The starting design was a 92-residue minibinder that sat edge-on against CcmA, a cell shape determination protein from Halalkalibacter.

Target: MNMISTNGQEEDMVIECDTLLTGTFNGNLTVLPGAKLCLDALLHGDLYLKKNSIVTIQSTIVGNIYNEGARVELMGLVEGEMIEV

Starting binder: MSELHKEILKKIAKYIKKRLKNKENFEVTDDYLVVESKNGSITRQSLKLIAKELKEMNEEELEELLKIIDNKKIYKKIYKRIEKREEKKKKN

Modelled complex:
């Protein structure tokens, strides 16, 4: 499991394997098929979820979630929209 | 004030069910709501923190929430309260 702590740098990231993300993330996240993201970070950006991915959201997402057939465990706040693609 | 809590939780559940436009199935329990969409998406929304926070609110605060027509706004206000409470705990 990758463990990533961010400090608010602006960049996009692609999650290719099981990952724990903490801190504050400024950018878009894409979770690839078969990967699991434990999102315990404040996300200033959009979340793109590919088929057969899994995300656990324990903090706030300011942007939108674009869900292409993933499982979302939502324990925090999504301020944007949840959109099926 | 069990009736006010139930009414607010009902409004939040209504928002959660509406949040996905192409719903196929949903499951409701005391602790969570699961929505399944036609594209195979599954969203499990926990209700535990929301219910706990509502018990911390007085009758006037609960009545103010019920005046809000937009159920998404109710959901957001409750979570913003939860976030502020968690921030205070971390400073001590």
């Amino acid at each position: 499991m990758n463990m990533i702590s961010t400090n608010g740098q602006e960049e996009d990231m692609v999650i290719e394997c099981d990952t724990l993300l903490t801190g504050t993330f400024n950018g878009n996240l894409t979770v690839l098929p078969g990967a699991k993201l434990c999102l315990d970070a404040l996300l200033h950006g959009d979340l793109y979820l590919k088929k057969n991915s899994i995300v656990t959201i324990q903090s706030t997402i300011v942007g939108n979630i674009y869900n292409e057939g993933a499982r979302v465990e939502l324990m925090g706040l999504v301020e944007g929209e949840m959109i099926e693609v | 004030m069990s009736e006010l809590h139930k009414e607010i939780l009902k409004k939040i559940a209504k928002y959660i069910k509406k949040r996905l436009k192409n719903k196929e199935n949903f499951e409701v329990t005391d602790d969570y709501l699961v929505v399944e969409s036609k594209n195979g998406s599954i969203t499990r929304q926990s209700l535990k923190l929301i219910a706990k926070e509502l018990k911390e609110m007085n009758e006037e605060e609960l009545e103010e929430l019920l005046k809000i027509i937009d159920n998404k706004k109710i959901y957001k206000k409750i979570y913003k309260r939860i976030e502020k409470r968690e921030e205070k705990k971390k400073k001590n």

The binder's third strand paired, backbone to backbone, with target A70, V72 and L74. Its fourth helix lay over the target's M75–E79 loop, while binder R19, L20, N22 and S37 met target M82 and E84. All structures and outcomes here are a model's predictions, plausible but never verified by measurement. Mutations always refer to the binder, and target residues are labelled as such.

## Variant 1: position 37

S37→H replaced a strand serine that touched and hydrogen-bonded to target E84. The binder was predicted to hold on more loosely than the starting design, which remained the lead. Histidine kept the contact without the hydrogen bond, and binder N22 also lost its side-chain bond to that glutamate, probably leaving the carboxylate short of partners.

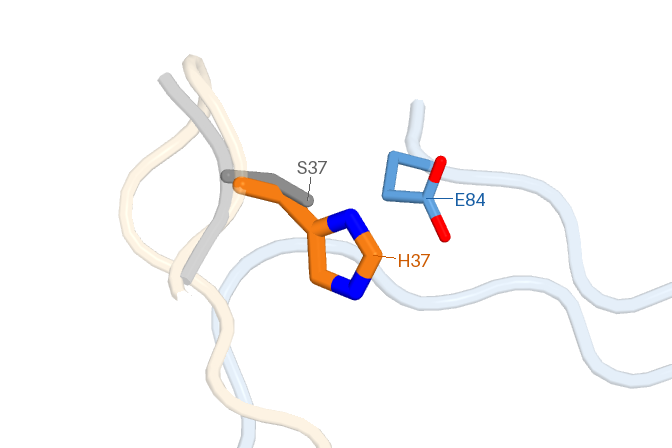
S37→H beside target E84, with the old side chain gray, the new one orange and target residues blue. Each close-up shows one of several predicted models, with close polar atoms joined by dashes; the text follows the consensus of the predictions, so the two can differ.

## Variant 2: positions 37 and 49

S37→H + L49→K combined the same swap with a mutation in helix 2, where leucine had grazed target M75. The pair strengthened predicted binding and became the current lead. K49 just reached target Q58 and M75, and binder R19 gained hydrogen bonds to the backbone of target V78 and G80. Since histidine alone had hurt, lysine likely made the difference, perhaps by suiting this partly polar edge.

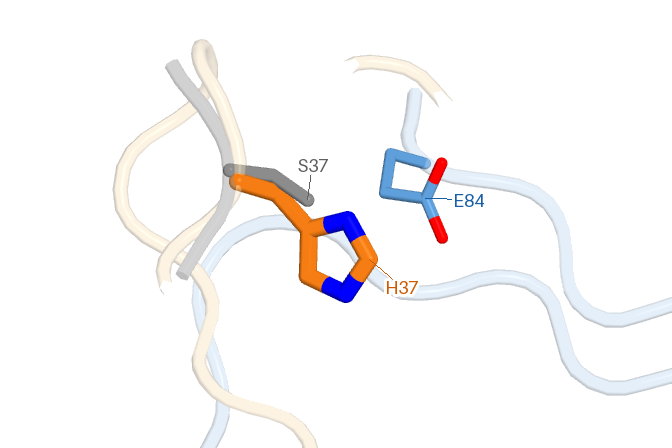
S37→H next to target E84.

## Variant 3: positions 34, 46 and 47

In V34→L + S46→N + L47→F, only the serine had steady contacts, pairing with target L74 and resting on target M75. Predicted affinity exceeded the current lead's, and all three mutations were carried forward. N46 kept those contacts and added a hydrogen bond to target E73, L34 brushed target R71, and F47 stayed off the interface. The longer amide is a plausible contributor, but it was never tested alone.

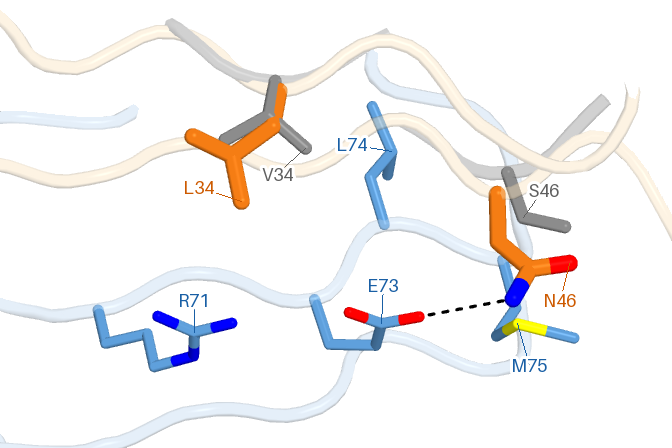
S46→N and V34→L near target R71, E73, L74 and M75.

## Variant 4: position 49

K49→W removed a lysine that, in the current lead, lay against target M75 and hydrogen-bonded to the backbone of target Q58. The modelled grip was looser. Tryptophan covered target Q58, M75 and G76, but the hydrogen bond disappeared, as did binder N22's to target E84. Extra surface apparently could not replace a flexible donor.

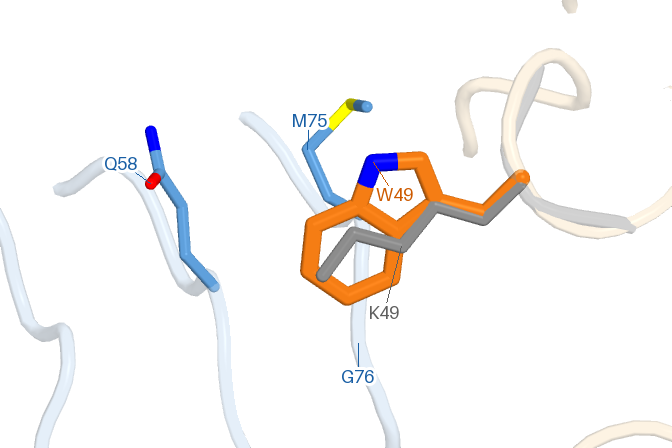
K49→W with target Q58, M75 and G76.

## Variant 5: positions 21 and 83

K21→Q + E83→D changed a loop lysine that skimmed target E84 and a helix glutamate hydrogen-bonded to target T60. Predicted binding weakened sharply. D83 kept its bond, but Q21 lost contact and binder N22 again let go of target E84. Removing a positive charge near that acid may have mattered, though neither mutation was isolated.

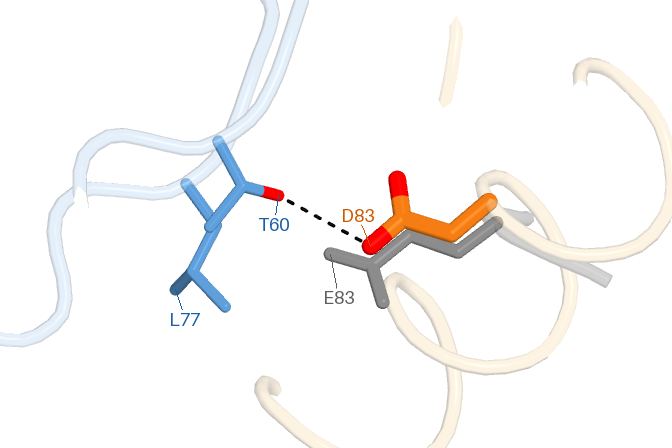
E83→D with target T60 and L77.

## Variant 6: positions 19, 21 and 79

R19→D + K21→D + Y79→K replaced the arginine bonded to the backbone of target V78 and G80, the lysine near target E84, and the tyrosine covering target M75, G76 and L77. Expected affinity trailed the current lead's by far, and no reliable bound arrangement emerged. Aspartate cannot donate arginine's hydrogen bonds, and two new acids may have been repelled by this acidic stretch.

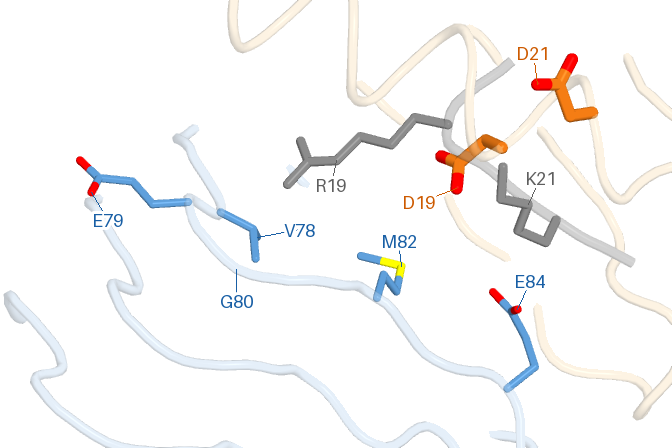
R19→D and K21→D near target V78, E79, G80, M82 and E84.

## Variant 7: position 41

S41→G removed a serine that nestled against target N67 and G69 and hydrogen-bonded to both. The binder was predicted to hold on much more loosely. Glycine only grazed target G69 and A70, with neither bond. The hydroxyl probably anchored this end of the pairing strand, and glycine may also have made it floppier.

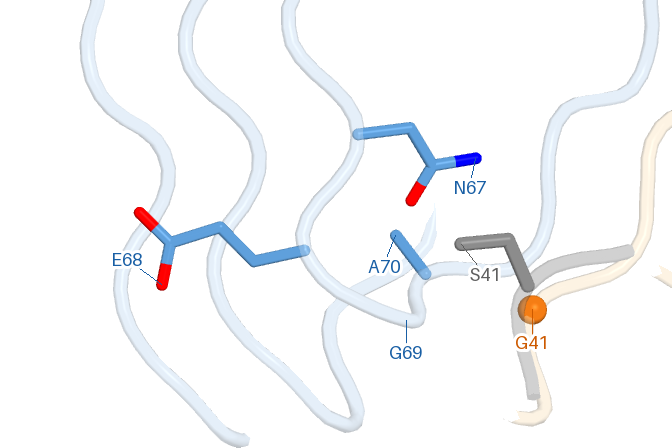
S41→G beside target N67, E68, G69 and A70.

## Variant 8: positions 37, 42 and 45

H37→Y + I42→V + Q45→T altered residues resting on target E84, R71 and L74, respectively. Together they greatly weakened modelled binding. Those contacts and the strand pairing at position 42 survived, but T45 lacked glutamine's hydrogen bond to the backbone of target L74. Binder L20 also left target M82, and binder N22 lost a bond to target E84. Threonine may have been too short, although the blame cannot be divided.

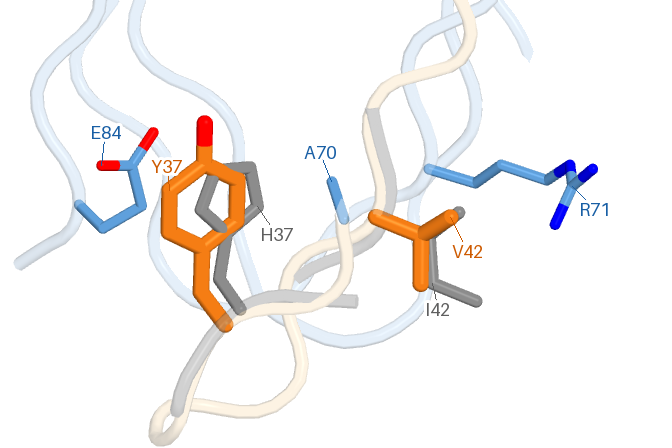
I42→V and H37→Y with target A70, R71 and E84.

## Variant 9: positions 41 and 49

S41→Y + K49→A replaced the serine bonded to target N67 and G69 and the lysine bonded to target Q58. Predicted affinity fell far below the current lead's, and the model could not place the binder with confidence. Tyrosine may have crowded the serine's snug site, while alanine had no side-chain donor to offer.

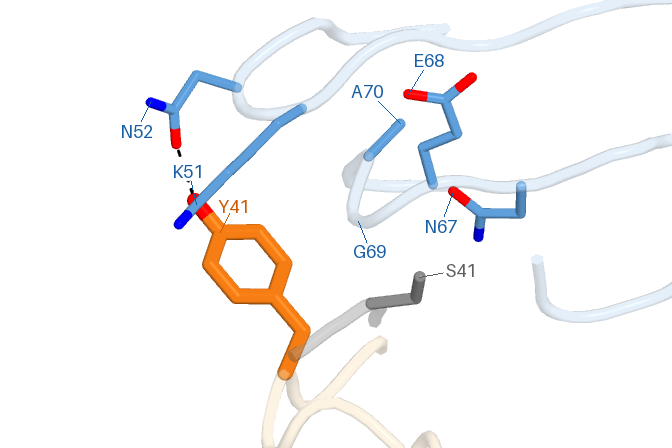
S41→Y among target K51, N52 and N67–A70.

## Variant 10: position 79

Y79→H swapped the tyrosine that lay across target M75, G76 and L77 and hydrogen-bonded to the backbone of the first two. The binder was predicted to hold on more tightly, making this the current lead. Histidine touched only target G76 and L77, without either bond. The contacts do not explain the gain, though a smaller ring may have fitted the loop more comfortably.

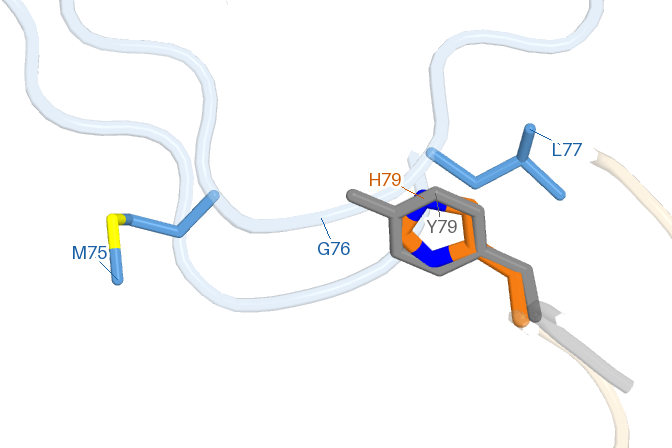
Y79→H over target M75, G76 and L77.

## Variant 11: positions 43 and 80

T43→I + K80→R changed a threonine that lightly touched target V72 and a lysine salt-bridged to target E79. The pair weakened predicted binding. Isoleucine settled against target V72 and M82, but R80 made no lasting contact, and binder S41 shifted from target G69 toward the backbone of target N67. Either the lost bridge or that shift could have been responsible.

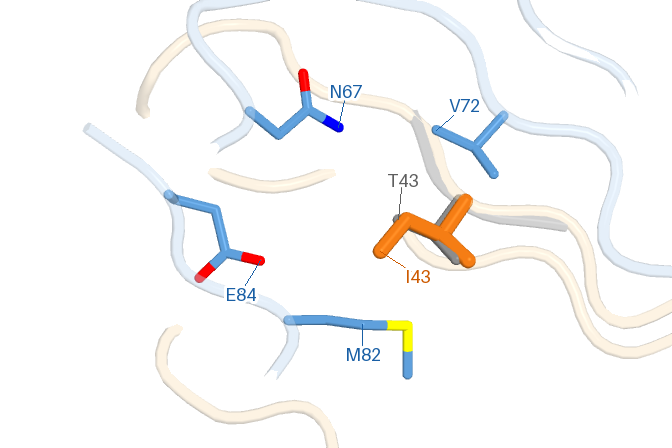
T43→I with target N67, V72, M82 and E84.

## Variant 12: positions 5, 43 and 92

H5→D + T43→I + N92→Q altered the threonine by target V72 and two residues with no steady target contact. Computed affinity trailed the current lead's badly, with no dependable docking. I43 had docked in the previous variant, so the other mutations may have acted indirectly, but the contacts give no explanation.

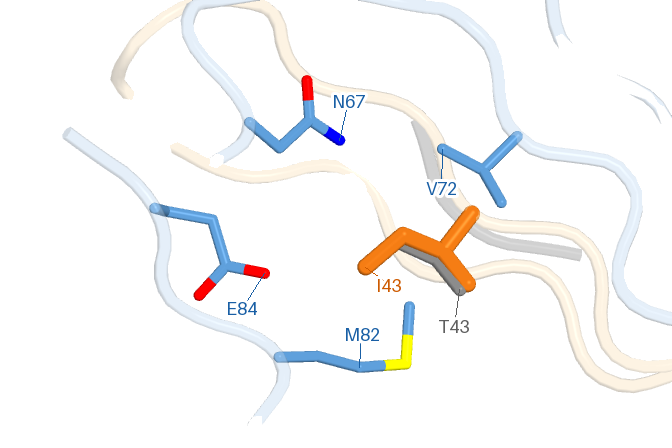
T43→I near target N67, V72, M82 and E84.

## Variant 13: positions 80 and 88

K80→R + K88→E changed the lysine paired with target E79 and another that lay off the interface. The binder was expected to hold on about as tightly as the current lead, which was retained. This time arginine kept the salt bridge, and E88 made no steady contact. Either positive side chain could apparently serve at position 80.

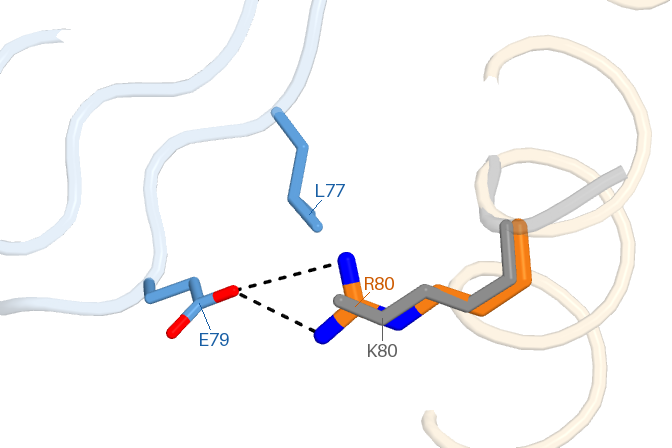
K80→R with target L77 and E79.

## Variant 14: positions 13, 32 and 81

A13→Q + Y32→A + R81→A involved no residue in steady contact with the target. The combination severely weakened predicted binding and left the binder's placement uncertain. The damage was presumably internal, since removing a strand aromatic or enlarging a helix alanine could disturb the fold that presents the interface.

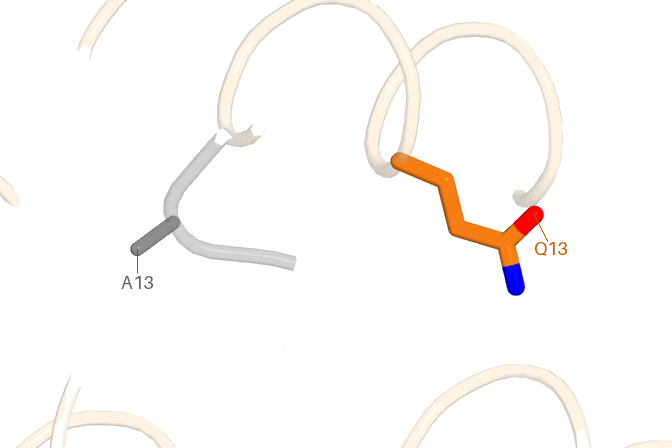
A13→Q laid onto the earlier design's pose, with no target residue close enough to draw.

## Variant 15: position 75

Y75→E replaced a helix tyrosine that leaned on target L77. Predicted affinity fell far short of the current lead's, and no convincing complex formed. A carboxylate is a poor partner for leucine, so losing the ring's nonpolar contact was a likely cause.

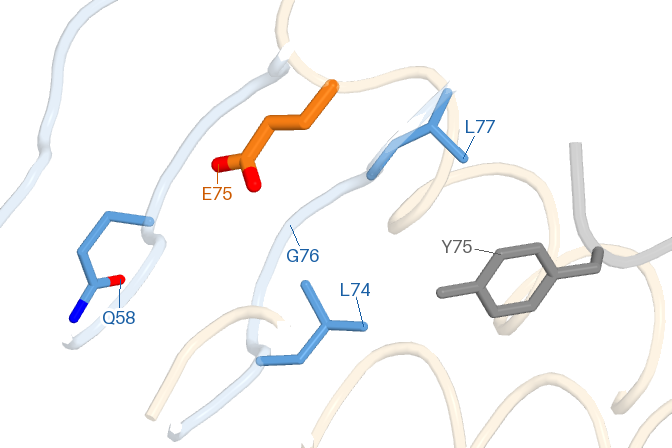
Y75→E laid onto the earlier design's pose, near target Q58, L74, G76 and L77.

## Variant 16: positions 49 and 75

K49→Y + Y75→V replaced the lysine now bonded to both backbone and side chain of target Q58, and the tyrosine on target L77. The modelled hold was far looser, again without a trustworthy placement. Valine may have been too short to stand in for the ring, but an aromatic at 49 had already hurt, so both mutations were suspect.

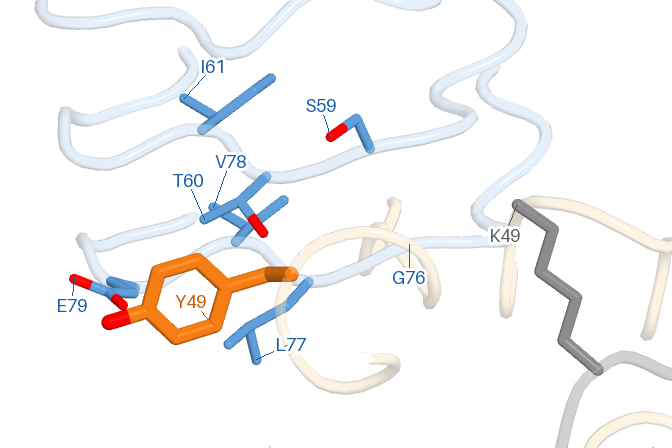
K49→Y laid onto the earlier design's pose, near target S59–I61 and G76–E79.

## Variant 17: position 43

T43→I, on its own, replaced the threonine that grazed target V72. It weakened predicted binding. As in variant 11, isoleucine contacted target V72 and M82 while binder S41 slipped off target G69. The larger side chain may have nudged the strand out of its preferred seat, outweighing the added hydrophobic contact.

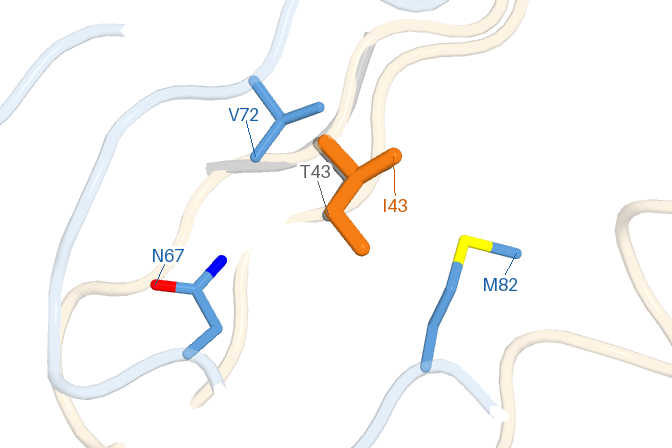
T43→I with target N67, V72 and M82.

## What the target wants

The best design was variant 10, carrying V34→L + S37→H + S46→N + L47→F + L49→K + Y79→H. It had a confidently modelled interface and far stronger predicted binding than the start.

Final binder: MSELHKEILKKIAKYIKKRLKNKENFEVTDDYLLVEHKNGSITRQNFKKIAKELKEMNEEELEELLKIIDNKKIYKKIHKRIEKREEKKKKN

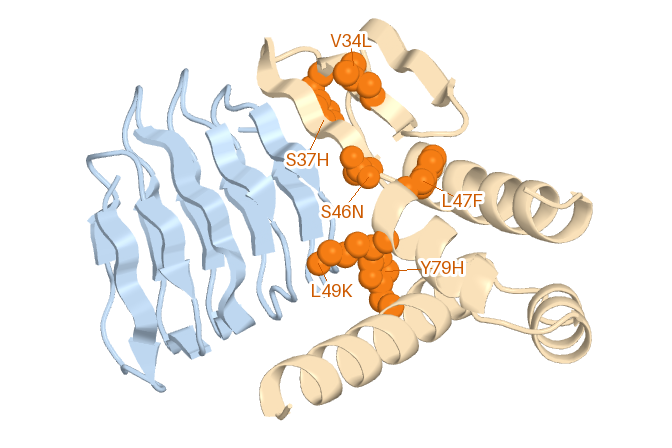
The whole final complex, with the target pale blue, the binder pale orange and side chains that differ from the start as orange spheres.

The predictions favored a binder strand paired with target A70, V72 and L74 through positions 42, 44 and 46. Along it, they favored a small hydroxyl at 41 for target N67 and G69, threonine over isoleucine at 43, and hydrogen-bond donors at 44–46 for target E73 and the backbone of target L74.

Around that strand, the best design used R19 to bond to the backbone of target V78 and G80, L20 to cover target M82, and N22 and H37 to meet target E84. The predictions favored lysine at 49 for target Q58, tyrosine at 75 and histidine at 79 against target L77, and a positive charge at 80 for target E79.

They argued against glycine at 41, aromatics at 49 and an acid at 75. Combined mutations gave less certain warnings about bulk at 41, acids at 19 and 21, and changes to residues that may support the binder's own fold.